# A nanobody against a bacterial nucleotidyl transferase domain

The surface this nanobody covers is a largely helical patch on a bacterial polymerase nucleotidyl transferase domain-containing protein, where aromatic side chains lie among lysines and acidic residues.

Target sequence: MRKKVMNIKEFKKIAIPACEKFKVKRLDVFGSLARGETNSKSDVDLLVEFNDPPHELSKRFFGLLHYLEDSLETRIDLLTSSNLKNPYFREKALRERQTVYER

Starting nanobody: EVQLVESGGGVVQPGGSLRLSCAASGFTISEYFMYWYRQAAGIERELIAAISKNGRTSYVDSVKGRFTISRDNSENTMYLQMNSLRAEDTGLYYCATDKDPLADEDDVYWGQGTLVTVSS

A model of the two together, with the target as the first chain:
Amino acid sequence: MRKKVMNIKEFKKIAIPACEKFKVKRLDVFGSLARGETNSKSDVDLLVEFNDPPHELSKRFFGLLHYLEDSLETRIDLLTSSNLKNPYFREKALRERQTVYER
Amino acid sequence: EVQLVESGGGVVQPGGSLRLSCAASGFTISEYFMYWYRQAAGIERELIAAISKNGRTSYVDSVKGRFTISRDNSENTMYLQMNSLRAEDTGLYYCATDKDPLADEDDVYWGQGTLVTVSS
């Protein structure tokens, strides 16, 4: 069983079913996974959008986060676009992002 | 049969602390995602803290830094340590669990709740 972050193709196999269940509108990777530069210590950086106005957004956010962390056995930084506060970091993340799921 | 029993609620002054317990029976809590919700009068129940099967924790912004979710697998019990309590924390606190957060809502089990009142 893998204990590290895998490539985007392998990540999608786990992430897409989770996105369908948690009613995700869009999920992107950025950072080292998006650049193909992952190693055993890399966090997985994700940007998520949910449809409005579904109820239970906190459960959907935490559910997605914890499911992915438990399945991949690694730390996940799961962010919304409104959570990106640093303008320089935000521009870099949006430039690097690769879409994993969109409905 | 799955049962969740909350305890530890009460009346406290602003700035005070309480520790809530959620005693579970009929299942092993480390095999489930566990949650704390709260419900203020006239408002829908809101999730405030979660702990995953592997012990990873998350909090909504309004409680982060003040509340701590934890569990004791040997006692099959989950806790919520609430510090620096505010009037807006007043409400009925529920623990909840599901085996698979990807499952439909019908698989969520709820306790009956314990009342926390923060009054000046």

Every binding verdict here is computed from a predicted structure, so neither structures nor outcomes are measured. Numbering is sequential along each chain, without an antibody scheme.

At the start, the binder's CDR2 meets target Phe62, His66, Glu69 and Asp70, and framework residues Leu47 and Val60 also rest on Phe62. CDR1 touches target Lys59, His66 and Tyr67, while CDR3 extends to Lys21 and Phe22.

## The loops around target Phe22, Lys59 and Asp70

Trial 1 puts tyrosine in place of Phe33 and methionine in place of Leu102, and honestly, the prediction looks like a wash. In CDR1, Tyr33 stays on target His66 but trades Tyr67 for a hydrogen bond to Asp70. In CDR3, Met102 adds target Pro17, while binder Asp98 loses its salt bridge to Lys59. The starting design remains the baseline.

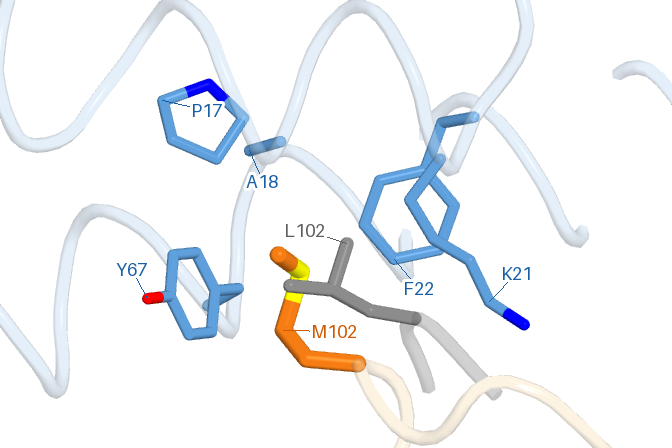
Methionine in place of Leu102 near target Pro17, Lys21, Phe22 and Tyr67, with the old side chain gray, the new orange and the target's residues blue. Here and below, any dashes link polar atoms that lie close in one sampled model; the text counts only contacts that most of the models share.

In trial 2, with histidine in place of Lys53 and methionine in place of Asp98, predicted affinity comes out behind. Lys53 only grazes target Asp70, so losing Asp98's pairing with target Lys59 seems the likelier cause, though there is no reliable pose to check.

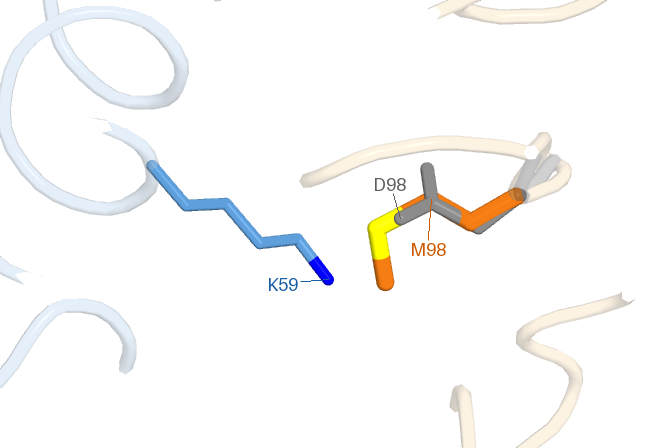
Methionine in place of Asp98 near target Lys59, overlaid on the baseline pose.

Trial 3, leucine in place of Ile51 and aspartate in place of Ser52, weakens the modelled interaction and leaves the pose uncertain. In CDR2, Ile51 hardly contacts the target, but Ser52 hydrogen-bonds to its Asp70, which another carboxylate would plausibly repel.

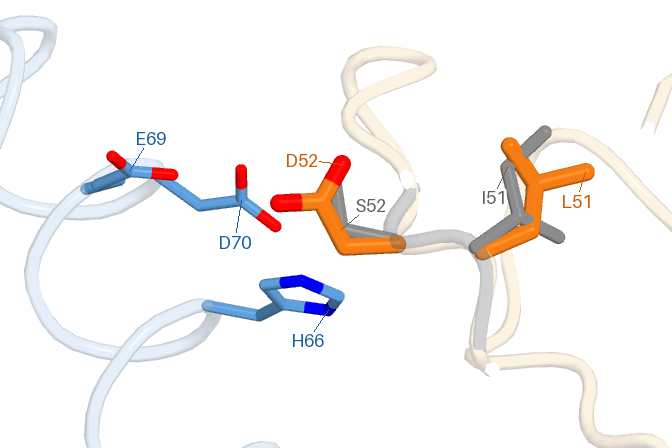
Aspartate in place of Ser52 and leucine in place of Ile51 near target His66, Glu69 and Asp70, overlaid on the baseline pose.

With phenylalanine in place of Leu102 and tyrosine in place of Val108, the trial 4 variant is predicted to bind less strongly. Leu102 nestles against target Ala18, Lys21, Phe22 and Tyr67, while Val108 just brushes Lys59. Rings may fit poorly here, but no dependable pose emerges.

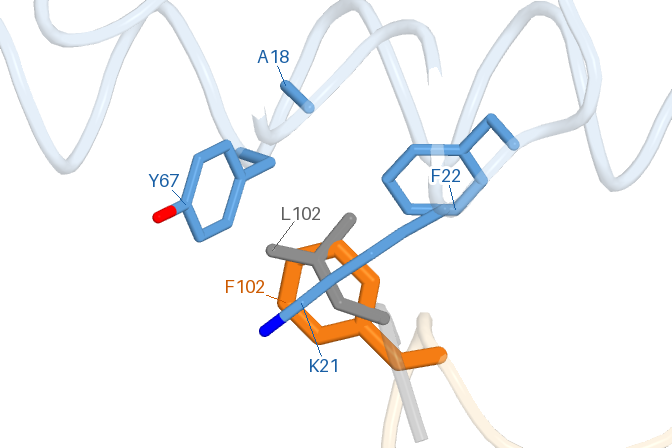
Phenylalanine in place of Leu102 near target Ala18, Lys21, Phe22 and Tyr67.

Trial 5 has tryptophan in place of Ala50, histidine in place of Asn54, leucine in place of Ser58 and arginine in place of Glu105, and the prediction looks like a step backward. The pose is unresolved, but tryptophan could crowd target Phe62, and leucine cannot keep serine's hydrogen bond to target His66.

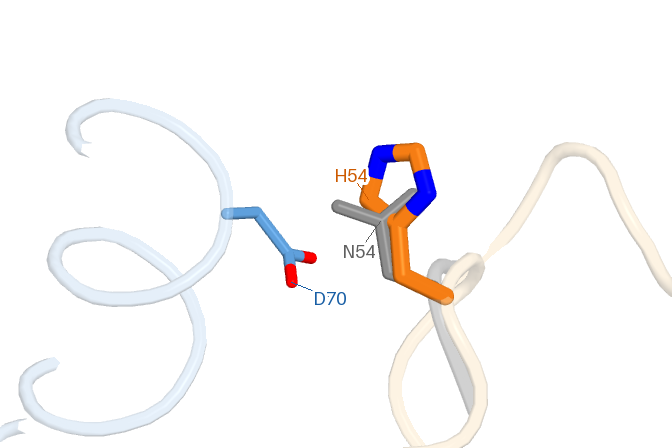
Histidine in place of Asn54 near target Asp70, overlaid on the baseline pose.

For trial 6, with serine in place of Phe33, tyrosine in place of Ser58, tryptophan in place of Tyr59 and alanine in place of Pro101, computed affinity falls behind. Lacking a trustworthy pose, I can only suspect thinner packing on target Tyr67 and Phe22, and crowding near its Phe62.

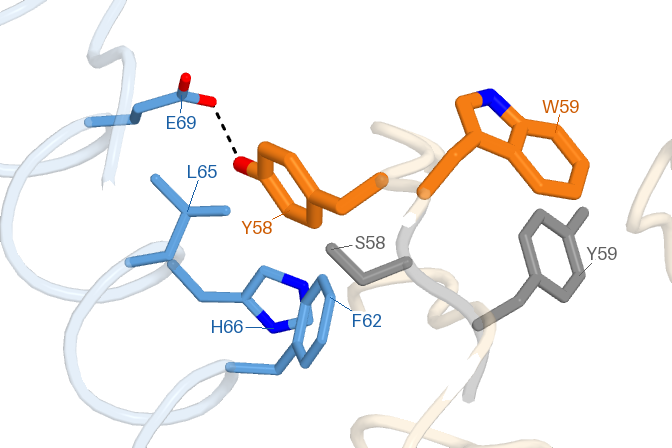
Tyrosine in place of Ser58 and tryptophan in place of Tyr59 near target Phe62, Leu65, His66 and Glu69.

The thing to know about trial 7, tryptophan in place of Asp98, is that it weakens the predicted interaction. The binder finds no convincing pose, perhaps because target Lys59 is left without its salt-bridge partner.

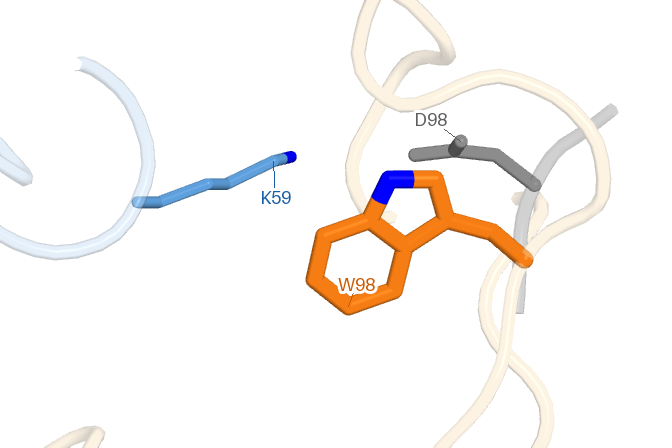
Tryptophan in place of Asp98 near target Lys59.

Trial 8 carries aspartate in place of Glu31, serine in place of Asn54, glutamate in place of Lys99 and aspartate in place of Glu105, and is expected to bind less strongly. In the baseline, Asn54 hydrogen-bonds to target Asp70, Glu105 sits near target Glu56, and the others lack steady contacts. With no settled pose, the cause is unclear.

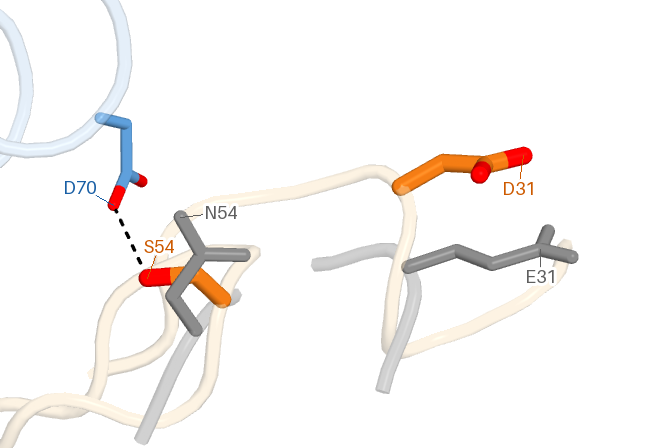
Serine in place of Asn54 and aspartate in place of Glu31, with target Asp70.

## CDR1 and CDR2 at target His66 and Asp70

Trial 9 puts glutamate in place of Phe33, and honestly, the prediction looks like an improvement. The side chain gives up target Tyr67 but still lies against His66 and now hydrogen-bonds to it. An acid apparently suits this histidine's surroundings, and Glu33 enters the baseline.

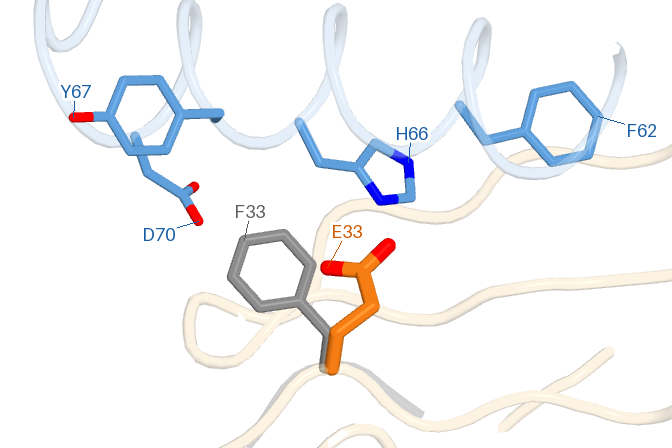
Glutamate in place of Phe33 near target Phe62, His66, Tyr67 and Asp70.

With glycine in place of Glu33 in trial 10, predicted affinity comes out behind. The contact with target His66 disappears, as do hydrogen bonds from binder Ser52 to Asp70 and from the binder's Pro101 backbone to Lys21. New packing of binder Leu102 on Phe22 apparently cannot compensate.

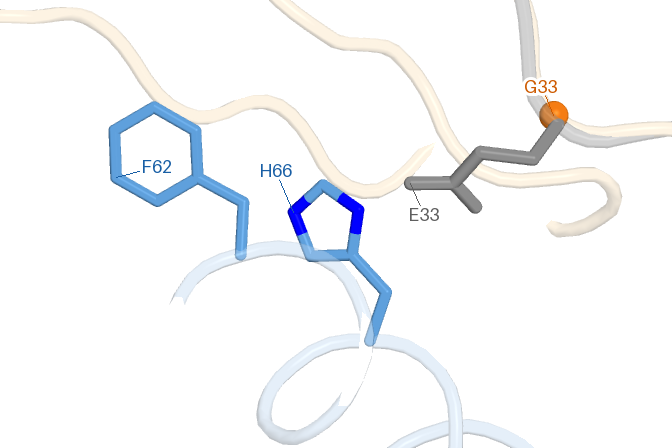
Glycine in place of Glu33 near target Phe62 and His66.

Trial 11, aspartate in place of Glu33, leaves the predicted interaction about as strong. Yet the shorter acid has no steady target contact, and the same hydrogen bonds vanish as with glycine. I infer that negative charge here may matter more than the bond to target His66. Glu33 stays.

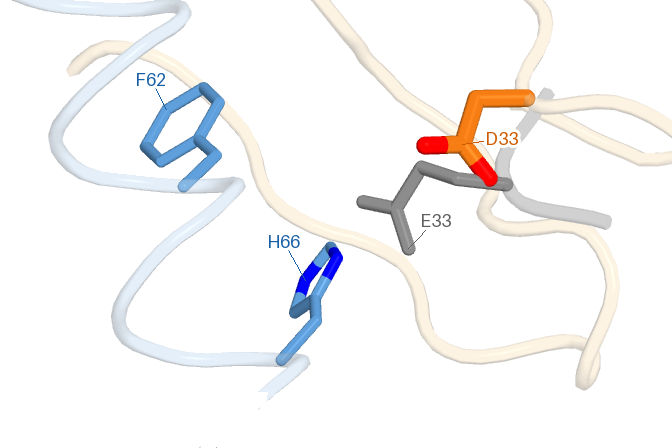
Aspartate in place of Glu33 near target Phe62 and His66.

Trial 12 combines phenylalanine in place of Glu33, aspartate in place of Asn54, leucine in place of Arg56 and tyrosine in place of Pro101, and is predicted to bind far less strongly. No reliable pose results. Besides undoing Glu33, it removes Arg56's salt bridge to target Asp70 and sets an acid nearby, probably a repulsive combination.

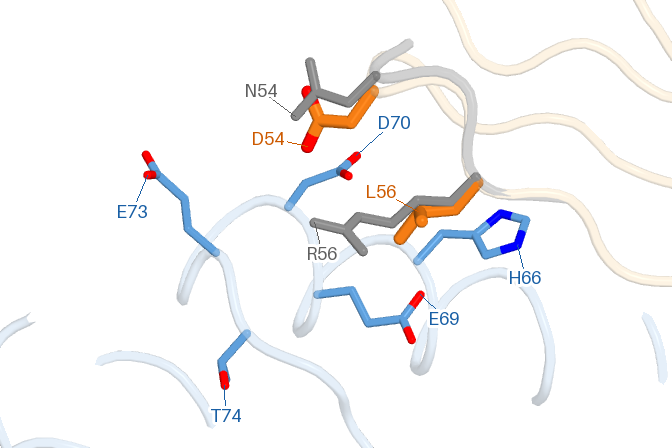
Leucine in place of Arg56 and aspartate in place of Asn54 near target His66, Glu69 and Asp70, overlaid on the baseline pose.

## Around target Lys59 and Lys21

Trial 13, glycine in place of Asp98, looks like a step backward in the model. CDR3 loses its salt bridge to target Lys59, again suggesting that this lysine needs a partner, although hydrogen bonds to target Asp70 and Lys21 also go.

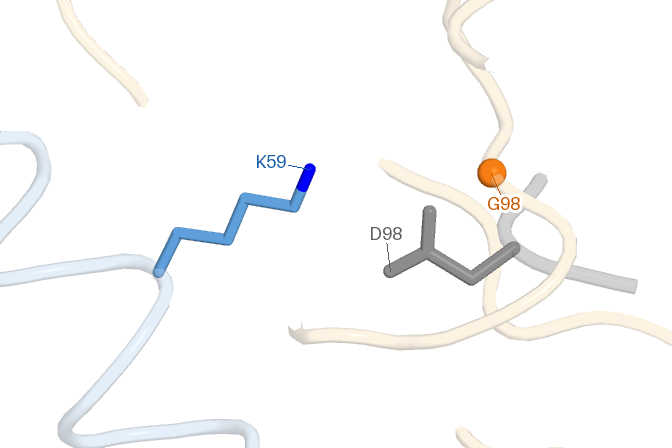
Glycine in place of Asp98 near target Lys59.

In trial 14, with glutamate in place of both Asp98 and Pro101, computed affinity trails the baseline. Glu98 keeps the bridge to target Lys59, but Glu101 loses proline's backbone hydrogen bond to target Lys21. A looser CDR3 is a possible reason, though neither mutation is tested alone.

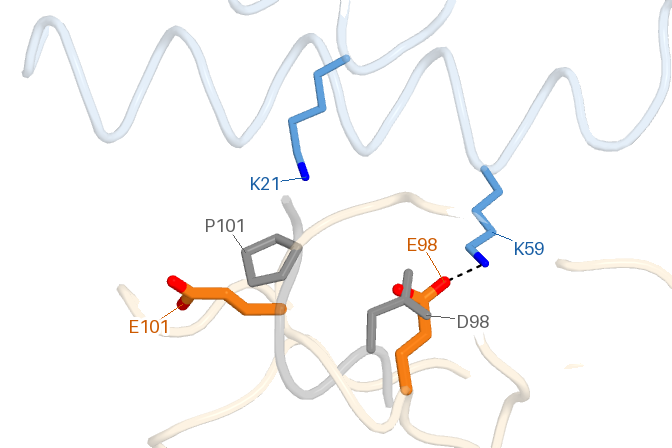
Glutamate in place of Asp98 and Pro101 near target Lys21 and Lys59.

Trial 15, glutamate in place of Tyr35 and proline in place of Glu105, strengthens the predicted interaction. In CDR1, Glu35 keeps tyrosine's packing against target Lys59 and adds a salt bridge. Pro105 only skims target Lys21 but may stiffen CDR3, and binder Leu47 gains a backbone hydrogen bond to target Ser58. The credit cannot be divided, and both mutations carry forward.

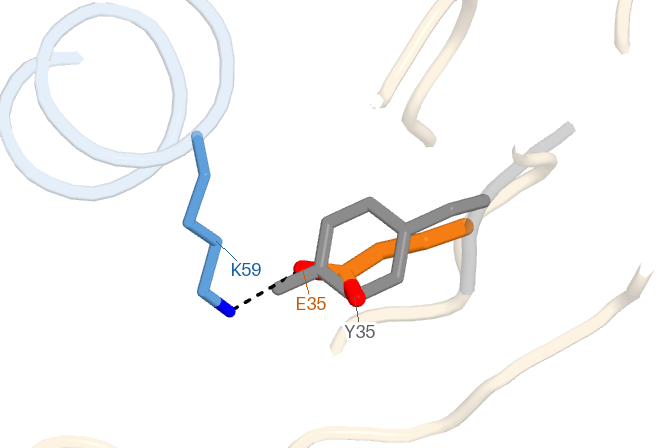
Glutamate in place of Tyr35 near target Lys59.

## Across the patch, from target His66 to Phe22

With glycine in place of Ala50, the trial 16 variant is predicted to bind less strongly. Either residue scarcely reaches target His66, so the effect may be indirect, through a more flexible CDR2. Target Asp70 regains a hydrogen bond from binder Asn54, but loses its bridge to Arg56 and lies close to the like-charged Glu33.

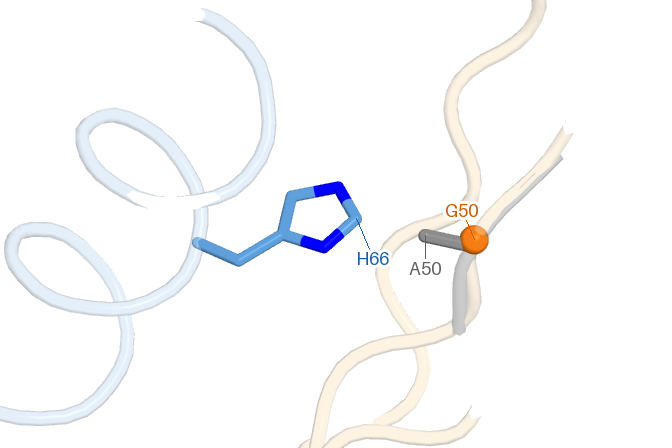
Glycine in place of Ala50 near target His66.

Trial 17 puts tryptophan in place of Asp98, and the prediction looks like a wash. Salt bridges to target Lys21 and Lys59 give way to packing on Phe22 and Gly63, while binder Tyr37 gains a hydrogen bond to Lys59. Binder Glu35, absent in trial 7, now pairs with that lysine, which may make the exchange affordable. The baseline keeps Asp98.

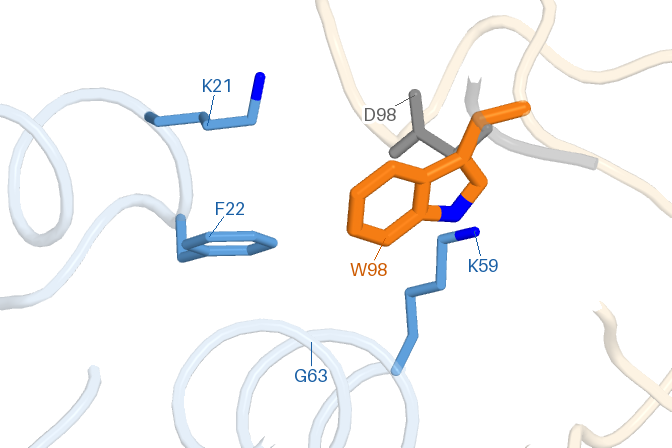
Tryptophan in place of Asp98 near target Lys21, Phe22, Lys59 and Gly63.

For trial 18, with tryptophan in place of Glu35, arginine in place of Ser52, leucine in place of Thr57 and aspartate in place of Ala103, predicted affinity comes out far behind. There is no credible pose, but I suspect the lost bridge to target Lys59 and arginine's bulk beside target His66. The other positions are peripheral in the baseline.

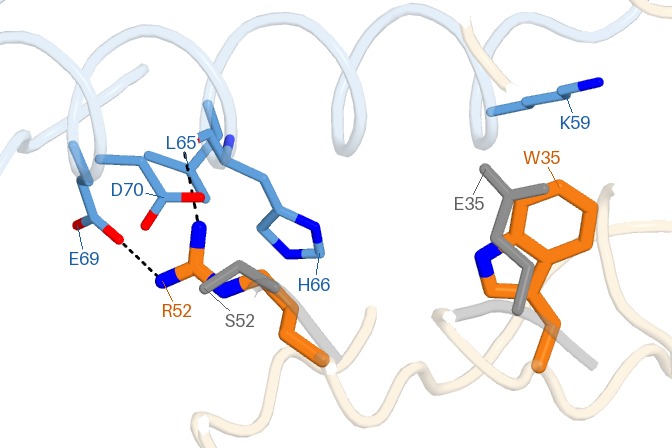
Arginine in place of Ser52 and tryptophan in place of Glu35 near target Lys59, His66 and Asp70.

Trial 19 brings aspartate in place of Glu31, serine in place of Asn54, tryptophan in place of Asp98 and glycine in place of Ala103, and greatly strengthens the predicted interaction. Trp98 again covers target Phe22 and Gly63. Ser54 adds a side-chain hydrogen bond to target Asp70, which loses its links to binder Ser52 and Arg56. Asp31 and Gly103 make little or no contact. Tryptophan alone is neutral on this baseline, so the gain appears to need one or more of its companions, and the contacts do not explain its size. All four mutations are kept.

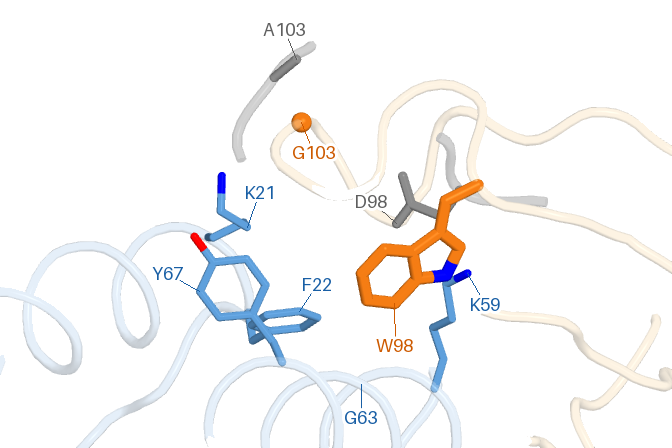
Tryptophan in place of Asp98 and glycine in place of Ala103 near target Lys21, Phe22, Lys59 and Gly63.

## The whole interface

The trial 19 design is the best overall, with predicted binding far ahead of the start.

Final nanobody: EVQLVESGGGVVQPGGSLRLSCAASGFTISDYEMEWYRQAAGIERELIAAISKSGRTSYVDSVKGRFTISRDNSENTMYLQMNSLRAEDTGLYYCATWKDPLGDPDDVYWGQGTLVTVSS

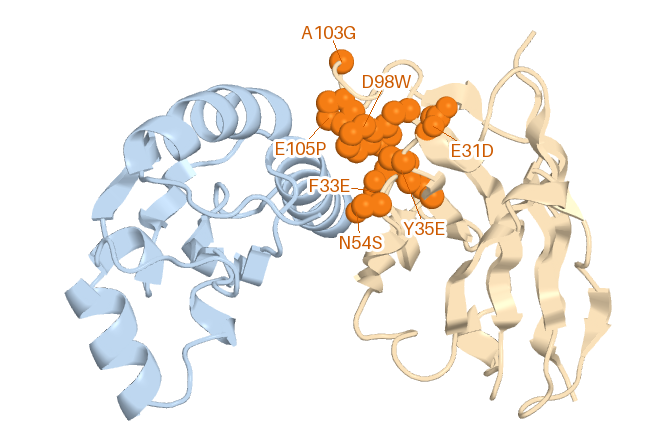
The final complex, with the target pale blue, the binder pale orange and side chains that differ from the start as orange spheres.

The predictions favor an acid at binder position 33, near target His66, and a carboxylate partner for target Lys59, supplied here by Glu35 alongside a hydrogen bond from Tyr37. With that lysine satisfied, the binder's Trp98 and Pro105 can cover target Phe22. Binder Leu47, Ser58 and Val60 hold target Phe62, while small polar residues at 52 and 54 and arginine at 56 meet target His66, Asp70 and Glu69.

They disfavor glycine at binder positions 33, 50 and 98, and leaving target Lys59 unpaired. Less certainly, since those mutations come in groups, they also disfavor acids or bulky side chains where CDR2 meets the helix.